The target is a Tyr recombinase domain-containing protein from Synechococcaceae.

Target sequence: MTTPLTVDEIQSLVEAIPDPKWRYAFQLLSAYGLRPEELQHLEVRNGRLWCNYSKVSSRGKTEPRPLRLLPCDPWAAAWNLEATFRSDRLPPMKPGLGADSMGLYMRRRALWRELRRRYEEQGEKLVLYSCRHAYAHRAHTLCPMLPTKFVAAAMGHSLETHLAAYSRWIGDDEVDAAFERASQRMEQDLRAG

Starting minibinder: MLSFEEKYEIISKVMDAIAAGENADDDLLDIIDEDFTQDEIEYLIIEWKERNNIELGDVFDDN

Modelled complex:
Amino acid sequence: MTTPLTVDEIQSLVEAIPDPKWRYAFQLLSAYGLRPEELQHLEVRNGRLWCNYSKVSSRGKTEPRPLRLLPCDPWAAAWNLEATFRSDRLPPMKPGLGADSMGLYMRRRALWRELRRRYEEQGEKLVLYSCRHAYAHRAHTLCPMLPTKFVAAAMGHSLETHLAAYSRWIGDDEVDAAFERASQRMEQDLRAG
Amino acid sequence: MLSFEEKYEIISKVMDAIAAGENADDDLLDIIDEDFTQDEIEYLIIEWKERNNIELGDVFDDN
């Protein structure tokens, strides 16, 4: 089980990455909850940043998708990642080695190693996928009004896959809150009518 | 200056630890960061995968 990175940890890591290309790569992983291998599959389509990664696995199928910042992440929005995207802002990585290169780059960061030690003291592991887990965690704990199927779509996997990995963060309070908001809106509409 | 085989040995020790789910040696990670170029690192990772019959993308891609 891996504990998701906190926003403070993400920002500290961004500040601790000296190379601007690797910093941009880490910002993309964190802001959009990408799989590390997806870094090699980004392009702009009609002003939108897209991931073109496609994969069939035992867990299901991944399809190309537009990338989406979470509404709860003004810090990520401030990075202007989509508006300034160019493929040459990313570090050069040989095809098929993006996850390995990024993973080894992060392990060469002293702060990453320090954080790994702290996580291990708590019985947890810090891995590159922790950025993606953190995106799901923020979506469900800080932005629970987002329908779970839309979070799954933004992350490029099925609702079934998403629930298998992250259902522990999707509480009954979210369901109750959603019904409460809908009831209040319907009551408002009826009174107006 | 480190020879190719010396660099390979360092990469191999680091990658073996990572593949085993362990922490790699901090001193070896620092040597890689200070003395290896990105091209060398990627070439050595490919070499390590070839010598160990590992397909691309297997080591760091965990759900």

None of these binders has been made or assayed; all structures and binding effects are computed.

## Design 1: I18->F, F60->L

With I18->F and F60->L, the binder scores about level with the starting design, which remains the running best. In helix 1, F18 keeps the contact with target R107 and adds G103 and L104. In the C-terminal loop, L60 trades packing against target A99, D100 and G103 for a backbone hydrogen bond to D100. Gain and loss may cancel.

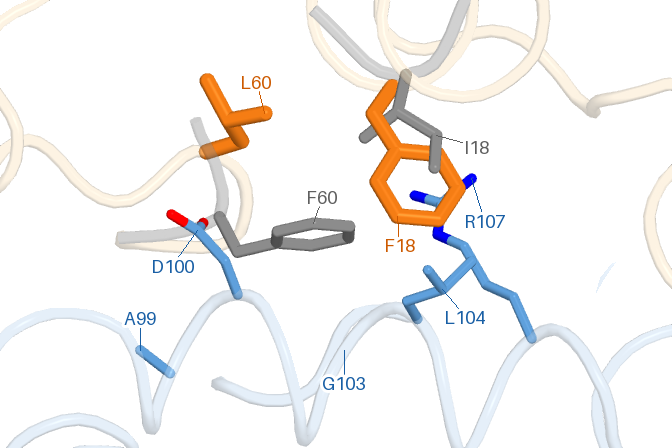
F60->L and I18->F, with old side chains gray, new ones orange, and target A99, D100, G103, L104 and R107 blue. Only one of the repeated predictions is pictured each time, with dashes for its possible hydrogen bonds; the text counts only contacts that most of the models share.

## Design 2: Q38->K, F60->Y

The pair Q38->K and F60->Y is strongly disfavored by the calculation. Q38, in helix 3, lies against target W22 and hydrogen-bonds to S101, whereas the variant cannot be placed reliably. A lysine may be unwelcome on this arginine-rich surface.

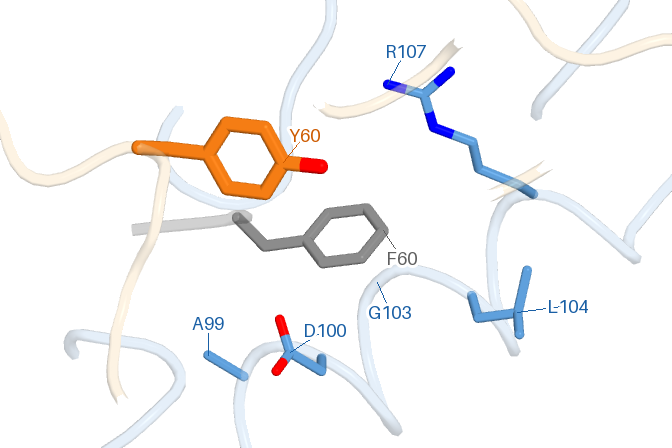
F60->Y, overlaid on the earlier pose, near target A99, D100 and G103.

## Design 3: I11->T, I18->L, E22->M

Combining I11->T, I18->L and E22->M gives a poorer predicted binder. L18 preserves the packing against target R107, but loop residue 22 loses its backbone hydrogen bond to that arginine, and the polar T11 gives up a marginal contact with target L104.

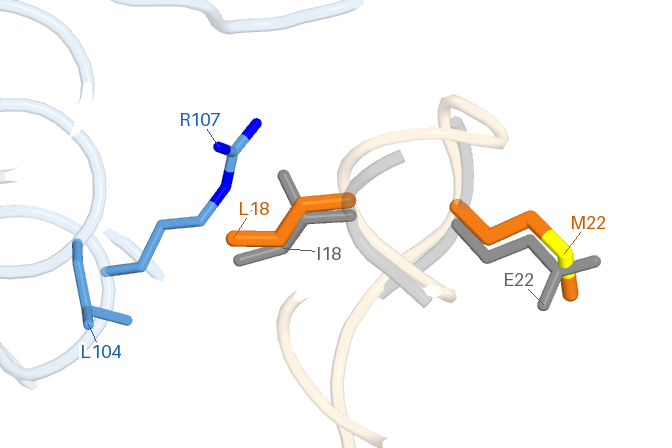
I18->L and E22->M with target L104 and R107.

## Design 4: I41->Q, F60->Y

After I41->Q and F60->Y, the modelled interface deteriorates. Q41, in helix 3, gains a hydrogen bond to target R108, but the binder shifts, and Y60 rests on target Y129 instead of the patch around D100. Hydrogen bonds to target R107 and S101 disappear, perhaps outweighing the new contacts.

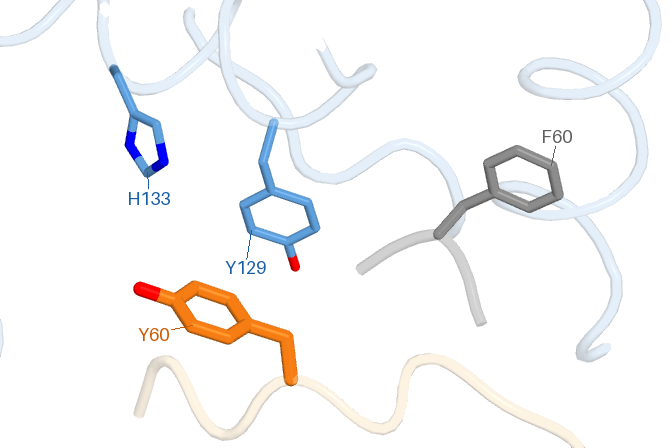
F60->Y near target Y129 and H133, with the old binder overlaid on the new pose.

## Design 5: I32->Q, Q38->I, V59->H

The variant carrying I32->Q, Q38->I and V59->H scores far below the running best. Its placement is uncertain, so no new contacts can be assigned. Isoleucine cannot reproduce the hydrogen bond from Q38 to target S101, and glutamine may pack less well than I32 against target R108.

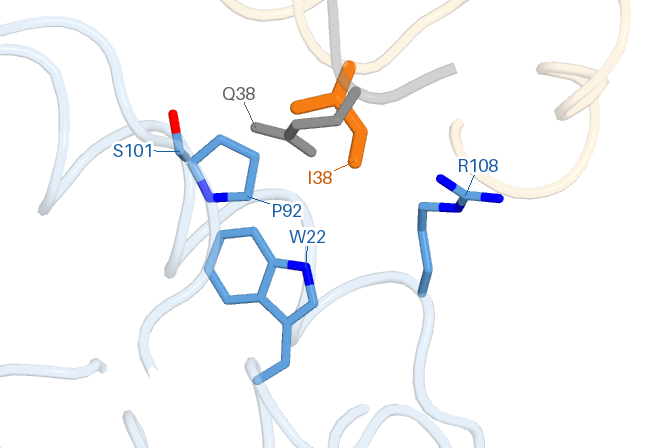
Q38->I with target W22, P92, S101 and R108.

## Design 6: E22->Y, I41->V

Together, E22->Y and I41->V are disfavored by the calculation. V41, like the isoleucine, only grazes target L104 and R108. The likelier costs are the lost hydrogen bonds from the backbone of residue 22 to target R107 and from binder Q38 to target S101.

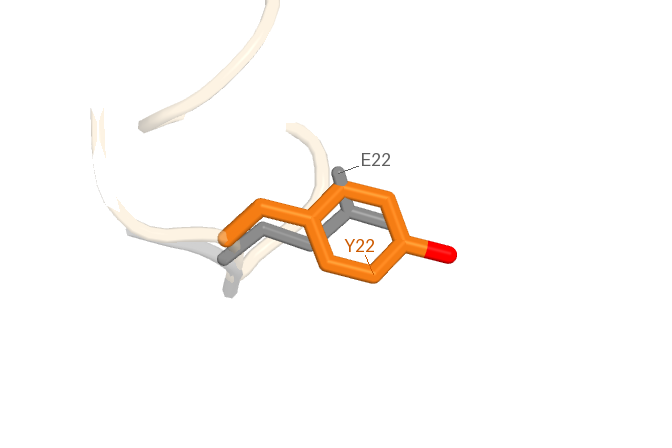
E22->Y, with no target residue near enough to draw.

## Design 7: Q38->D, N63->M

Introducing Q38->D and N63->M yields a better predicted binder, which becomes the running best. The terminal asparagine only brushes target Y129, whereas the longer, nonpolar methionine packs against target D100. Binder I45 and K49 also gain contact with target L97. D38 gives up the glutamine's contacts and sits near the like charge of target D19, so its own contacts do not explain the gain.

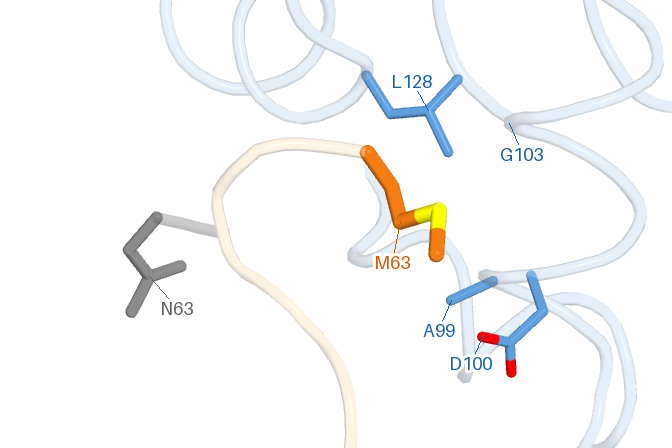
N63->M near target A99, D100, G103 and L128, with the old binder overlaid on the new pose.

## Design 8: L29->K, D38->M

With L29->K and D38->M, the modelled interface deteriorates sharply, and no dependable pose emerges. L29, in helix 2, lies against target R107 and R113, where a lysine would plausibly be repelled. Removing the acid at position 38 may compound the mismatch.

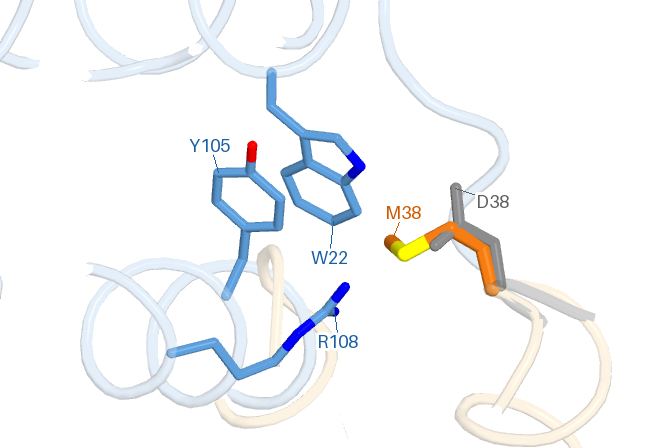
D38->M, overlaid on the earlier pose, near target W22, Y105 and R108.

## Design 9: D38->I, I46->V, D61->L

The combination D38->I, I46->V and D61->L scores below the running best. I38 reaches target P92, but the shorter V46 loses target K94, and L61 finds no stable partner. Binder I45 and K49 also leave target L97, suggesting a looser fit of helix 3 despite gains elsewhere.

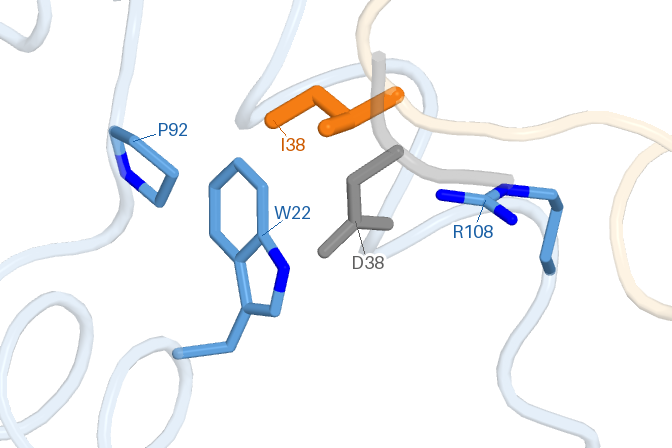
D38->I with target W22, P92 and R108.

## Design 10: D33->N, I41->F, K49->E

The mutations D33->N, I41->F and K49->E make a much poorer predicted binder, whose position is unresolved. In the running best, D33 forms salt bridges with target R108 and R109, and K49 with target D100. Neutralizing one charge and reversing the other probably hurts, although the bulky F41 may contribute.

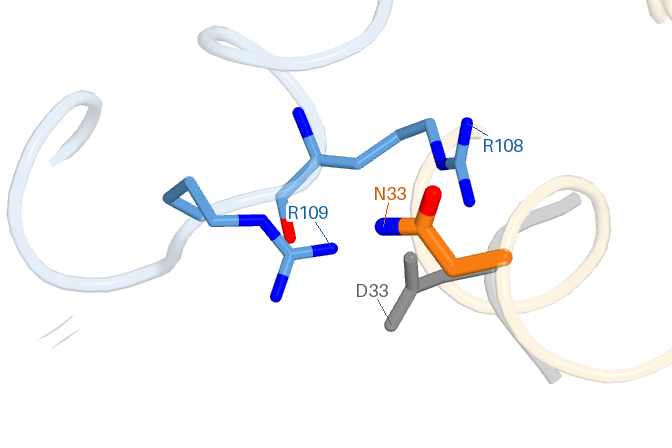
D33->N, overlaid on the earlier pose, beside target R108 and R109.

## Design 11: L29->M, D61->G

Pairing L29->M with D61->G is disfavored by the calculation. M29 keeps target R107 and R113 and adds L104, while G61 loses a faint contact with target V127. Other contacts appear too, leaving the decline unexplained.

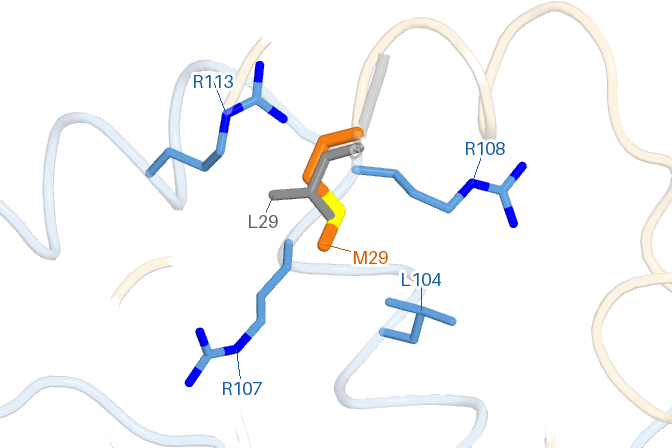
L29->M with target L104, R107, R108 and R113.

## Design 12: N23->D, L29->D, E42->R

With N23->D, L29->D and E42->R, the binder scores far below the running best and cannot be positioned with confidence. All three mutations alter interface residues: N23 hydrogen-bonds to target R116 and E120, L29 provides nonpolar packing, and E42 hydrogen-bonds to target S101 and the K94 backbone. Arginine cannot replace a carboxylate as an acceptor, which may explain part of the loss.

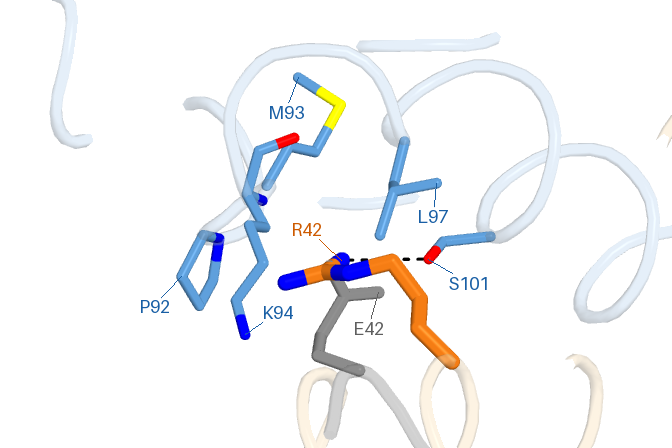
E42->R with target M93, K94, L97 and S101.

## Design 13: D30->N, E42->D, L56->I

Under D30->N, E42->D and L56->I, the modelled interface improves, and all three mutations pass into the running best. N30 exchanges a salt bridge with target R113 for a hydrogen bond. The shorter D42 keeps the glutamate's hydrogen bonds and adds packing against target L97, while I56 covers target G96 as well as L97. Binder D39 gains a salt bridge to target K94, and binder G57 a backbone hydrogen bond to target G96, suggesting a closer fit around this target loop.

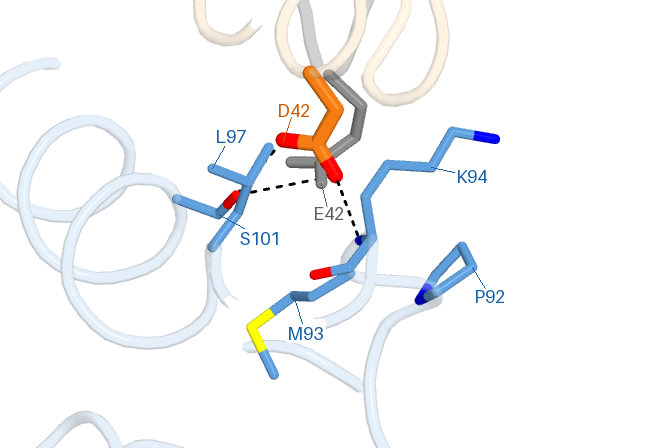
E42->D with target M93, K94, L97 and S101.

## Design 14: I32->K, Y43->F, V59->M

Adding I32->K, Y43->F and V59->M produces a far poorer predicted binder. K32 loses a light contact with target R108, possibly through repulsion. F43, lacking the hydroxyl, leaves target K94, and M59 abandons the valine's packing against target E37 and A99. Binder residues 21 to 23 also lose hydrogen bonds, which new packing elsewhere apparently cannot offset.

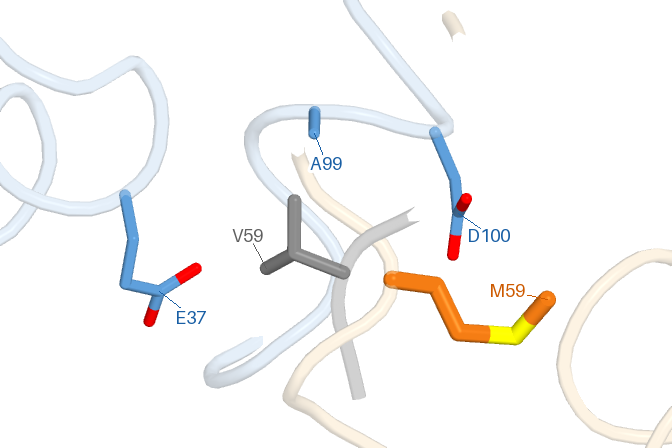
V59->M with target E37, A99 and D100.

## Design 15: D26->Y, L29->S, D62->E

The set D26->Y, L29->S and D62->E is heavily disfavored by the calculation, which finds no trustworthy pose. Tyrosine cannot keep the salt bridge from D26 to target R113, and serine offers little of the leucine's packing surface. The fate of the backbone hydrogen bond from residue 62 to target R107 is unknown.

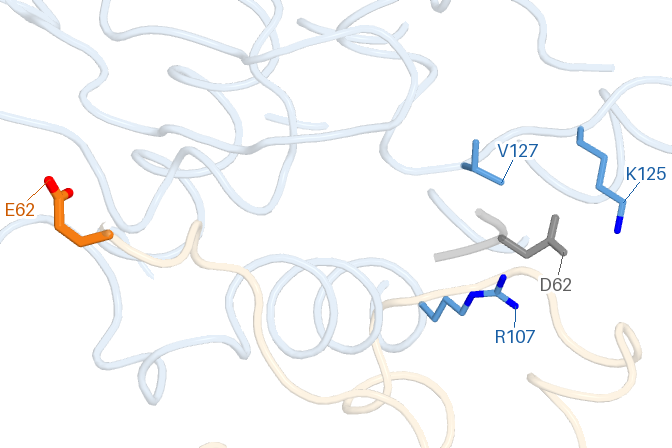
D62->E, overlaid on the earlier pose, near target R107, K125 and V127.

## What the predictions favor

Design 13 is the best overall and scores far above the start, carrying D30->N, Q38->D, E42->D, L56->I and N63->M.

Final sequence: MLSFEEKYEIISKVMDAIAAGENADDDLLNIIDEDFTDDEIDYLIIEWKERNNIEIGDVFDDM

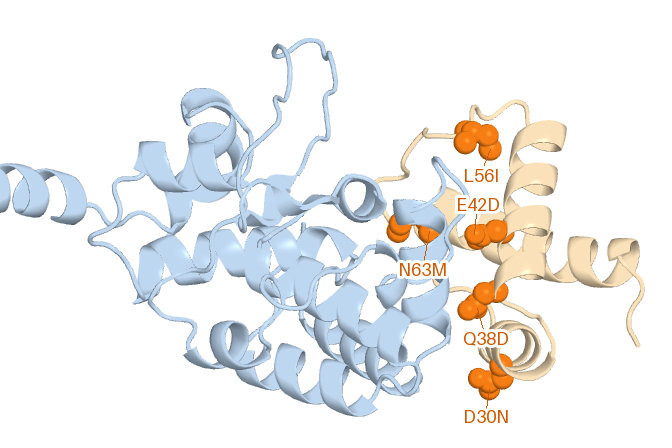
The final complex, with the target pale blue, the binder pale orange and side chains that differ from the start as orange spheres.

The predictions favor a binder that meets this largely basic surface with well-placed acids: D26 for target R113, D33 for R108 and R109, and D39 for K94. In the final model, D38 also pairs with target R108 and hydrogen-bonds to W22, despite lying near D19. Binder K49 supplies the opposite charge for target D100. Short polar side chains carry hydrogen bonds, with N23 facing target R116 and E120, N30 facing R113, and D42 facing S101 and the K94 backbone.

For packing, the favored arrangement places leucine at 29 against the target's arginines, isoleucines at 45, 46 and 56 around target L97, and Y43, V59 and M63 against target K94, A99 and D100, respectively. The calculations argue against new positive charges at 29, 32, 38 or 42, nonpolar residues at 38, replacing L29, and removing the charges at 26, 33 or 49. Because every design combines mutations, each of these single-position preferences remains an inference.